Q: A tryptophan in a loop is the only aromatic residue at this site on the target, a DUF3168 domain-containing protein from Alphaproteobacteria.

The target sequence is: MTDAALELQKAVFGALAANAALVSALGGRKLHDLAPVRTAYPYVTFGPASTHDWSTDTEEGDEHFFTINVWSSGKGRSEALQLMGLIETALAALPAAITPYVLVNLRRESREIRFDEDLAAYHGLMRFRAVTEPA

The starting nanobody is: QVQLQESGGGLVQPGGSLRLSCAASGSISRYNSMGWYRQTPGNQRELVATILYDGSTYYADSLKGRFTISRENAENTVYLQMNSLKPEDTAIYYCKYFGYDSYDRPRTYWGQGTQVTVSS

Computed backbone of the complex, before any changes:
């Protein structure tokens, strides 16, 4: 039995990788769980994720929390803001069927941006909440 | 609790169009989603389309391009525009509502279904 969290992660990665505007703005397919050493800015990393059973009397399902990080060395916030917007656009193309599951809900919980002094880079942090059910 | 009222089904010729609607009432949450599923006798219910609170849409791959889901921002009403209908689209179409209760717990509600029949 394939895990809902794994299938969701595959679908999220696929949607981001398939968005030509995002890939172009990154300067390539720079989407990583763990960024290779010396990865050039900008790039995207997948952050912490958790999955919780939300089953009710009438339905079975999982609730997922996941994060996506944008890293940018631009001269201000604009590149990071652009990339976060493109990520939201790309996630609008997620398939409803992530077999053997169905994506029931996806909500952007928050997005924030800060300058990381140690890395000399802007960090855009996006938190998402998703709900899946067995198909 | 949420109540769903579906309408718009019926008999239509191949190549024709129908517009289904589903109005949700009751304890409507902000971060809801609504969608359409369909079912033929002896088969599992299958997803047709889902629309989120922010207007983002998701379609079953096989139906993309012929069916369009939309929602009325203020009315908690979802529509399914079905164009270029084929006999294989004949099914009972169910509205589904997903939302969070006052304890931020996920909740799902289903409509009674509306019959769509495509035949010459």
């Amino acid at each position: 039995m394939t895990d809902a969290a794994l299938e969701l992660q595959k679908a999220v990665f696929g949607a981001l990788a398939a968005n030509a505007a995002l890939v172009s703005a990154l300067g390539g397919r720079k989407l990583h769980d763990l960024a290779p050493v010396r990865t050039a800015y900008p790039y995207v990393t997948f952050g912490p994720a958790s999955t919780h059973d939300w089953s009710t009397d009438t339905e079975e399902g999982d609730e997922h929390f996941f994060t996506i990080n944008v890293w940018s060395s631009g001269k201000g916030r604009s590149e990071a803001l652009q990339l976060m917007g493109l990520i939201e656009t790309a996630l609008a193309a997620l398939p409803a069927a992530i077999t053997p599951y169905v994506l029931v809900n996806l909500r952007r919980e928050s997005r924030e941006i800060r300058f990381d002094e140690d890395l000399a880079a802007y960090h855009g942090l996006m938190r998402f909440r998703a709900v899946t059910e067995p198909a | 609790q949420v109540q769903l009222q579906e309408s718009g089904g019926g008999l239509v010729q191949p190549g024709g169009s129908l517009r289904l609607s589903c109005a949700a009432s009751g304890s409507i949450s902000r971060y809801n989603s609504m969608g359409w599923y369909r079912q033929t006798p002896g088969n599992q219910r299958e997803l047709v389309a889902t629309i989120l609170y922010d207007g983002s849409t998701y379609y079953a791959d096989s139906l993309k391009g012929r069916f369009t889901i939309s929602r009325e921002n203020a009315e908690n009403t979802v529509y399914l525009q079905m164009n270029s209908l084929k006999p294989e689209d004949t099914a009972i179409y169910y509205c589904k509502y997903f939302g969070y209760d006052s304890y931020d717990r996920p909740r799902t509600y289903w409509g009674q279904g509306t019959q769509v029949t495509v035949s010459s």

How should I read the mutants?

A: The structures and outcomes all come from computation, so they are plausible predictions that no measurement has checked. Numbering is sequential along each chain, not by an antibody scheme. Each mutant is compared with the parent sequence, the best design so far.

Q: In CDR3, the binder's Y100 rests against target R107 and R129. What does Y100K do?

A: It gives a poorer predicted binder, with no reliable placement on the target. Lysine probably suffers from bringing a positive charge near two arginines.

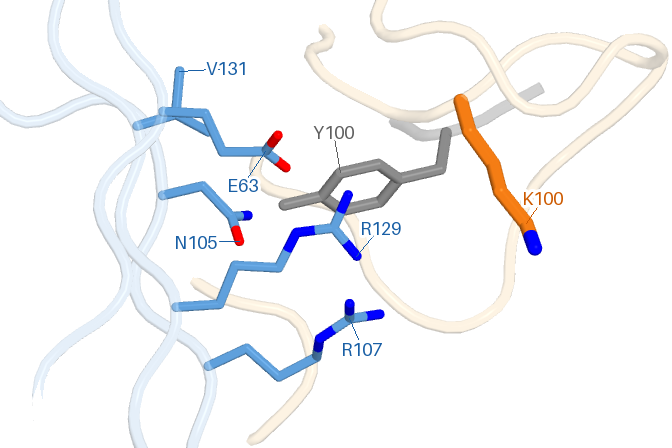
Y100K is overlaid on the earlier pose near target R107 and R129, with the old side chain gray, the new one orange and target residues blue. These views use one predicted model apiece and draw its polar contacts as dashes; some don't hold up in repeat predictions, and the text doesn't count them.

Q: Binder D104 makes a salt bridge and a backbone hydrogen bond with target R129. What about D104Q?

A: This mutant is a poorer predicted binder, and its pose is uncertain. Neutral glutamine cannot form the salt bridge, which may matter in this starting arrangement.

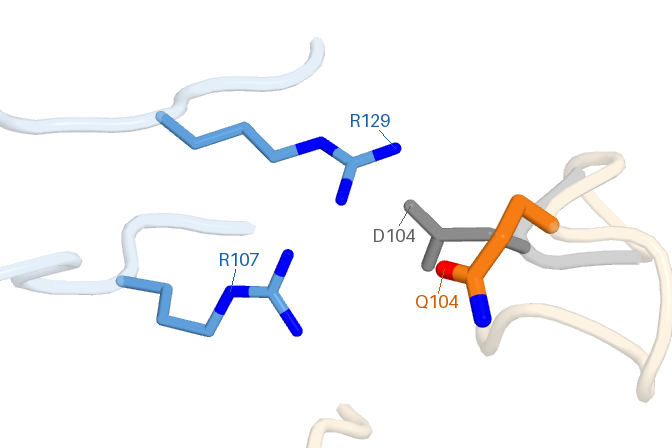
D104Q is overlaid on the earlier pose beside target R107 and R129.

Q: In CDR2, binder Y53 leans on target R107. How does Y53S fare?

A: Predicted binding is poorer, and no dependable pose emerges. Serine is probably too short to replace a ring lying against arginine.

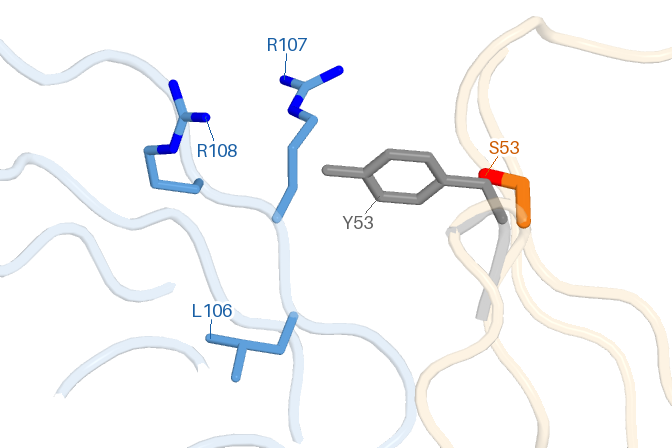
Y53S is overlaid on the earlier pose near target L106, R107 and R108.

Q: Binder Y58 hydrogen-bonds to the target's L91 backbone and contacts its A92, L94, A96 and L103. And Y58F?

A: It is a poorer predicted binder that cannot be placed with confidence. Only the hydroxyl is removed, suggesting that its hydrogen bond helps hold the starting pose.

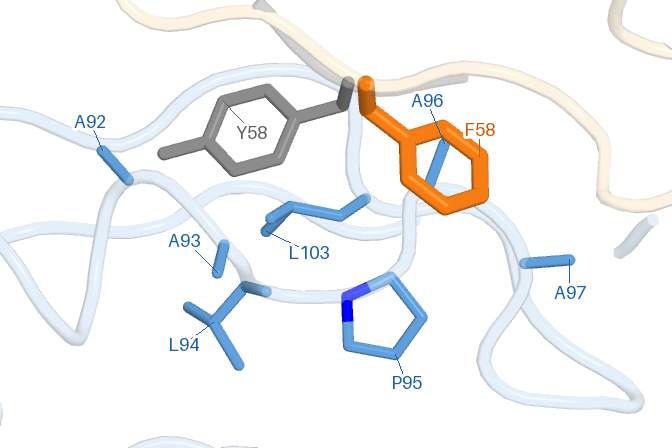
Y58F is overlaid on the earlier pose near target A92, L94, A96 and L103.

Q: Suppose Y53S, beside target R107, is paired with P106I, where the binder's proline meets target W54?

A: The pair makes a poorer predicted binder, again without a trustworthy pose. Y53S is unfavorable alone, so this says little about isoleucine.

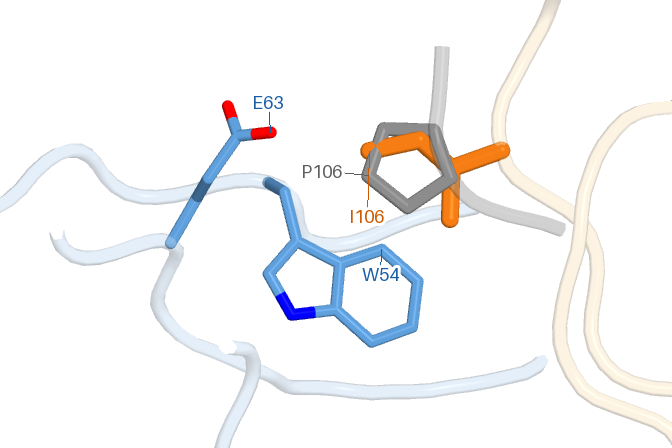
P106I is overlaid on the earlier pose beside target W54 and E63.

Q: Binder D54, in CDR2, has no consistent contact with the target. What comes of D54S?

A: It is a better predicted binder and becomes the parent sequence. Serine only grazes target A92, but the pose shifts. Binder L52 leaves target L106 for A96, L103 and V104, while binder S33 loses its hydrogen bond to target N105 and binder L47 leaves target A96. Removing a charge may let CDR2 settle against this largely nonpolar patch.

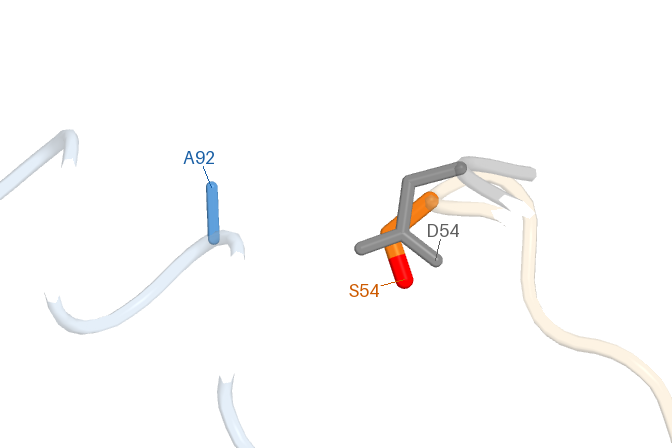
D54S is shown near target A92, with the old binder overlaid on the new pose.

Q: With binder S54 just brushing target A92, what does S54P change?

A: Predicted binding is about level, so the parent sequence keeps serine. Proline sits against target A92, but CDR3 loses contacts with target W54, N105 and R129, perhaps offsetting that gain. A hydroxyl seems unnecessary here.

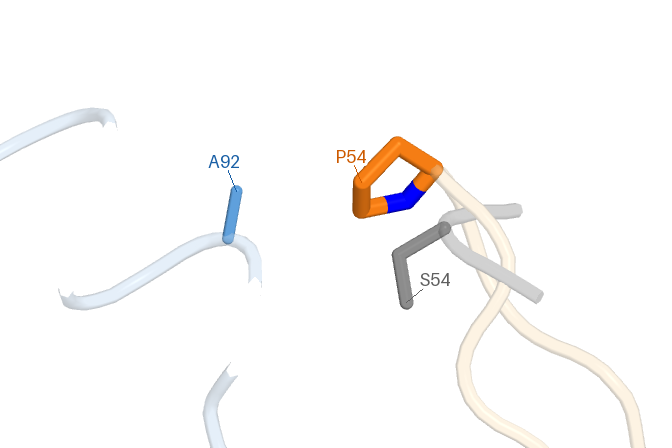
S54P is shown beside target A92.

Q: Binder Y100 now hydrogen-bonds to target N105 and lies against it, R107 and R129. What about Y100Q?

A: That is a poorer predicted binder. Glutamine touches and hydrogen-bonds to target R107 alone, and binder D104 loses its salt bridge. A narrow amide apparently cannot cover the same surface as the ring.

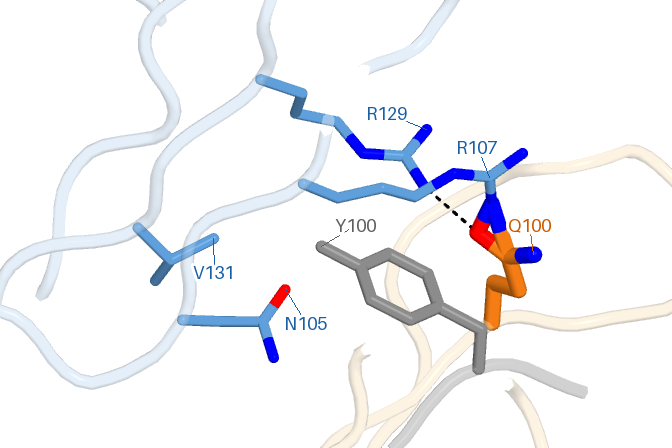
Y100Q is shown among target N105, R107, R129 and V131.

Q: In the shifted pose, binder Y58 covers target A96, A97 and V102. How does Y58K do?

A: Predicted binding is poorer. Lysine reaches the same residues, though binder L47 loses touch with target V102. A charged tip probably suits this nonpolar patch less than a ring does.

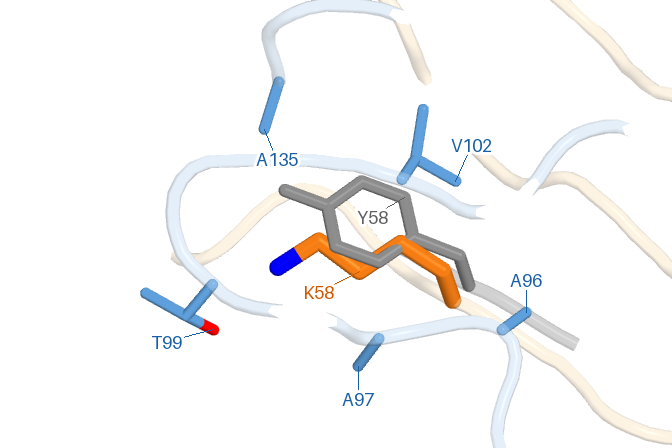
Y58K is shown against target A96, A97 and V102.

Q: Binder P106 still meets target W54. What happens with P106I alone?

A: The result is a better predicted binder, and the swap joins the parent sequence. Isoleucine also contacts target W54; binder S33 regains its hydrogen bond to target N105, while binder D104 loses its salt bridge. The branched hydrophobic side chain may fit the indole more fully.

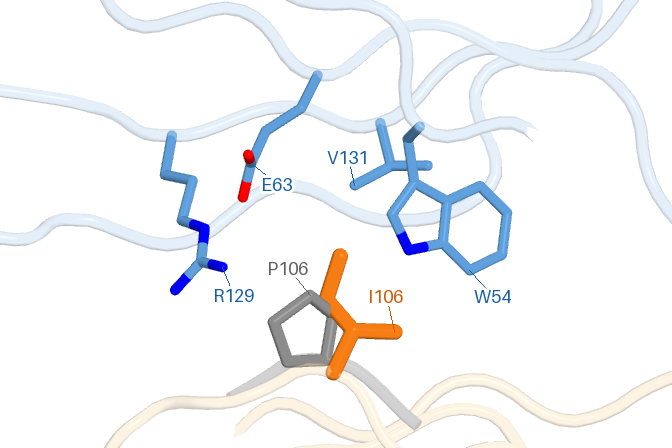
P106I is shown with target W54, E63, R129 and V131.

Q: Binder S29, in CDR1, has no lasting contact, and binder S56 hydrogen-bonds to the target's L94 backbone. What of S29D with S56G?

A: Together they give a better predicted binder, and both are carried forward. D29 forms a salt bridge with target R107 and a hydrogen bond to target N105, which loses its bonds to binder S33 and Y100. G56 skims the target loop from L94 to A96, and binder T57 gains a backbone-to-backbone hydrogen bond with target A96. Charge pairing and glycine's flexibility could each help, but their contributions cannot be separated.

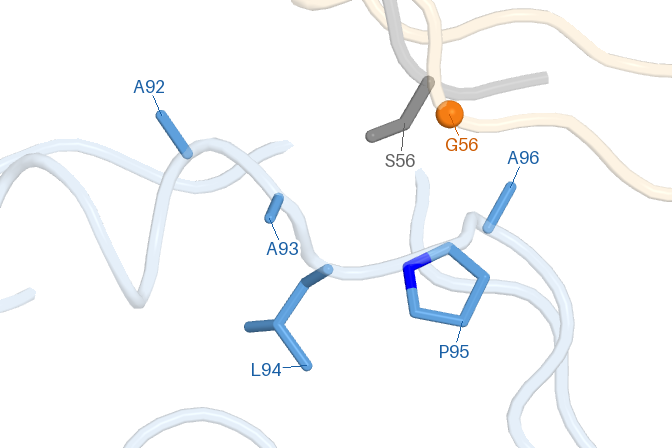
S56G is shown beside target L94, P95 and A96.

Q: Binder G56 skims that loop, while Y100 now hydrogen-bonds to target E63 and contacts its N105, R107, R129 and V131. What do G56I and Y100F do together?

A: They make a far poorer predicted binder. I56 meets target A93 and A96, while F100 keeps only the arginines. Crowding at the loop, loss of the hydroxyl's bond, or both could be responsible.

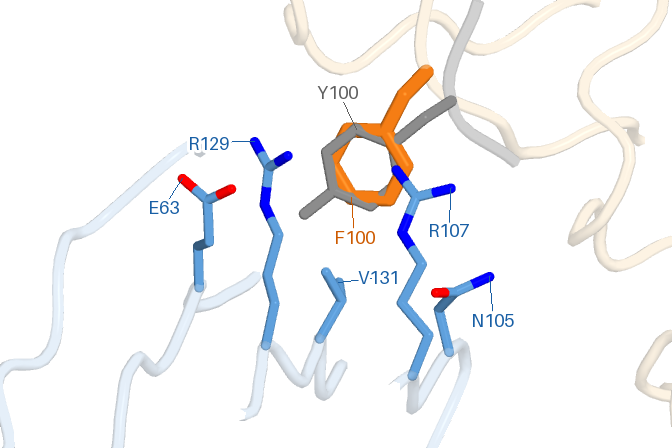
Y100F is shown among target E63, N105, R107, R129 and V131.

Q: Binder S54 now hydrogen-bonds to the target's A92 backbone, and binder I106 touches target W54. How about S54L with I106P?

A: Predicted binding is much poorer. Each new residue touches the same partner, but leucine cannot make serine's hydrogen bond, and binder D29 loses its bond to target N105. Restoring proline undoes an earlier gain, so leucine's share is unclear.

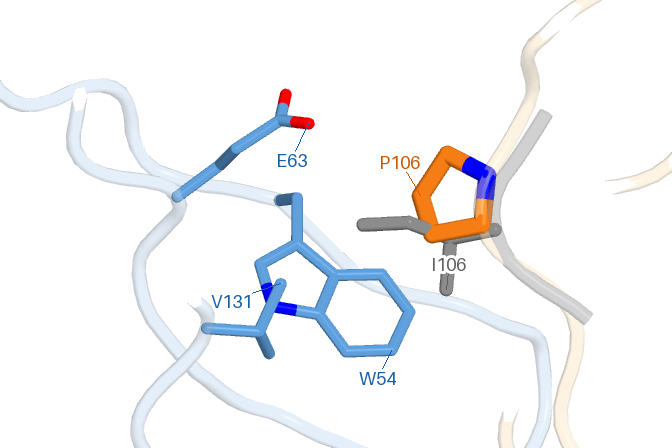
I106P is shown near target W54, E63 and V131.

Q: Binder L52 lies on target A96, L103 and V104, and binder F98 on target W54, V104, N105 and V131. What follows from L52G with F98L?

A: This mutant is a far poorer predicted binder. G52 hardly reaches target V104, L98 trades target N105 for E133, and binder T57 loses its backbone bond to target A96. Both swaps shrink the hydrophobic center, a likely cause, though neither is isolated.

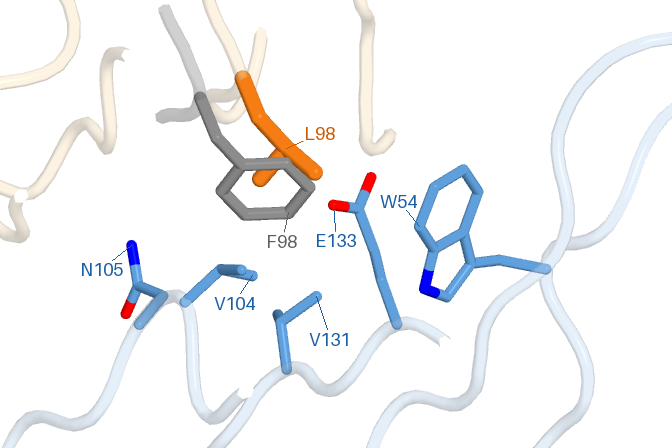
F98L is shown with target W54, V104, N105, V131 and E133.

Q: Binder Y58 now spans target A96, A97, V102 and A135. And Y58L?

A: It is a poorer predicted binder. Leucine misses target A135 while keeping the others, and binder K96 loses its salt bridge with target E59. Hydrophobicity alone seems not to replace tyrosine's reach.

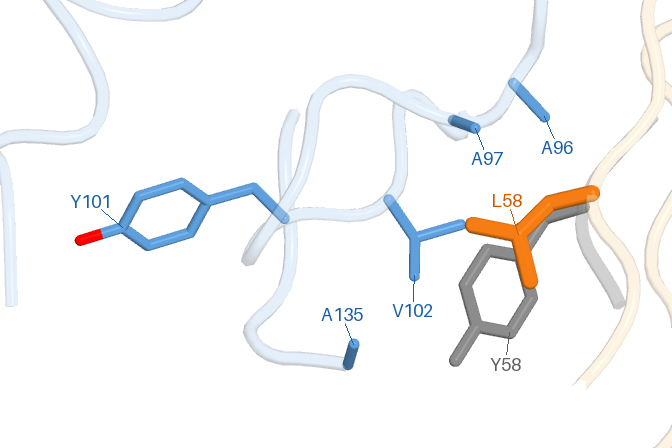
Y58L is shown near target A96, A97, V102 and A135.

Q: Binder Y31 makes a backbone hydrogen bond with target N105 and leans on target R107. Binder S33 touches target V104 and bonds to its backbone. What about Y31W with S33T?

A: Predicted binding is poorer. Those contacts persist and T33 adds a hydrogen bond to target N105, but binder D29 loses its own, and binder T57 loses its backbone bond to target A97. The added bulk may nudge neighbors out of place.

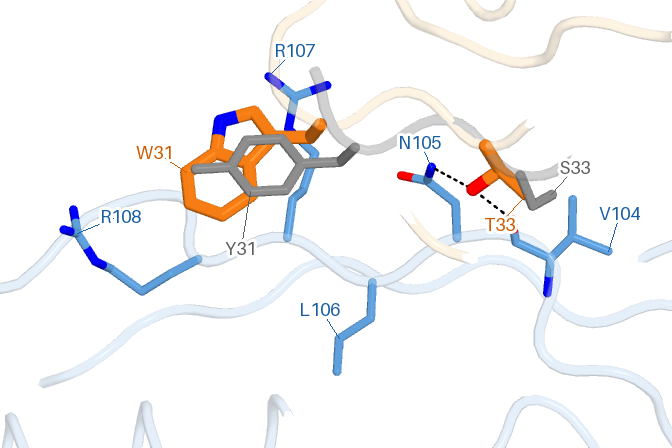
Y31W and S33T are shown along target V104 to R108.

Q: Binder Y100 still bonds to target E63 and covers the surface around the arginines. What does Y100G do?

A: It yields a far poorer predicted binder. Glycine holds no stable contact, and binder D29 loses its links to target N105 and R107. The ring may both cover the target and support neighboring contacts.

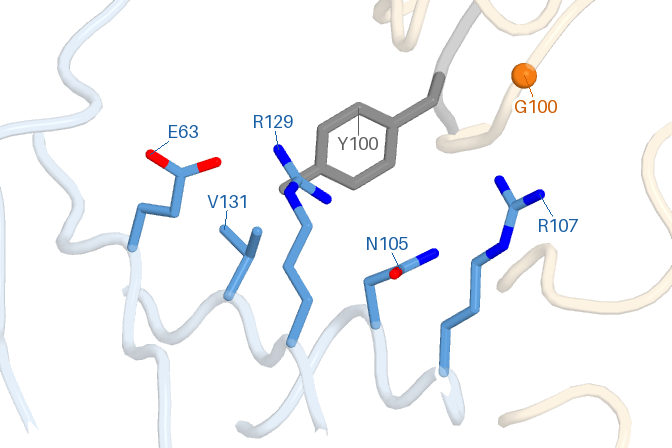
Y100G is shown among target E63, N105, R107, R129 and V131.

Q: And Y31I, where the binder's tyrosine lies against target R107 and its backbone bonds to target N105?

A: It is a much poorer predicted binder. Isoleucine keeps both contacts and adds a backbone bond to target R107, though binder D29 and T57 each lose a hydrogen bond. The contacts do not readily explain so large a drop.

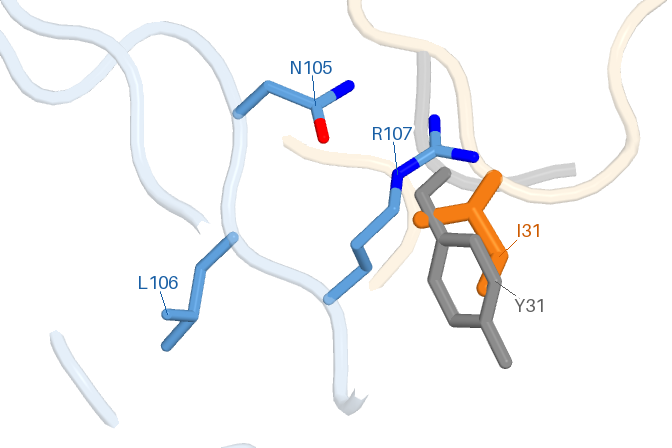
Y31I is shown beside target N105, L106 and R107.

Q: Which design comes out best overall?

A: The one carrying S29D, D54S, S56G and P106I, a far better predicted binder than the start, with a confidently modelled interface.

Its sequence is: QVQLQESGGGLVQPGGSLRLSCAASGSIDRYNSMGWYRQTPGNQRELVATILYSGGTYYADSLKGRFTISRENAENTVYLQMNSLKPEDTAIYYCKYFGYDSYDRIRTYWGQGTQVTVSS

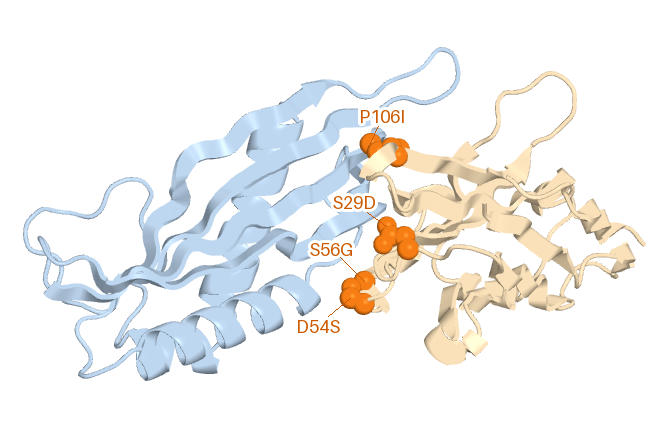
The whole final complex is shown with the target pale blue, the binder pale orange and side chains that differ from the start as orange spheres.

Q: What does this target want from a binder?

A: The predictions favor a hydrophobic center, with binder L52 and F98 around target V104, and isoleucine at binder position 106 against target W54. Around target R107 they favor tyrosines at binder positions 31 and 100, and at 53 in the starting pose. Binder position 58 also prefers tyrosine, covering the patch around target A96 and V102.

An acidic binder D29 facing target R107 and a compact G56 beside the target loop are favored as a pair, and binder position 54 does best small and uncharged. The predictions argue against lysine near the arginines or the nonpolar patch, against trimming the interface's aromatic residues, and, less certainly, against added bulk at binder positions 54 and 56.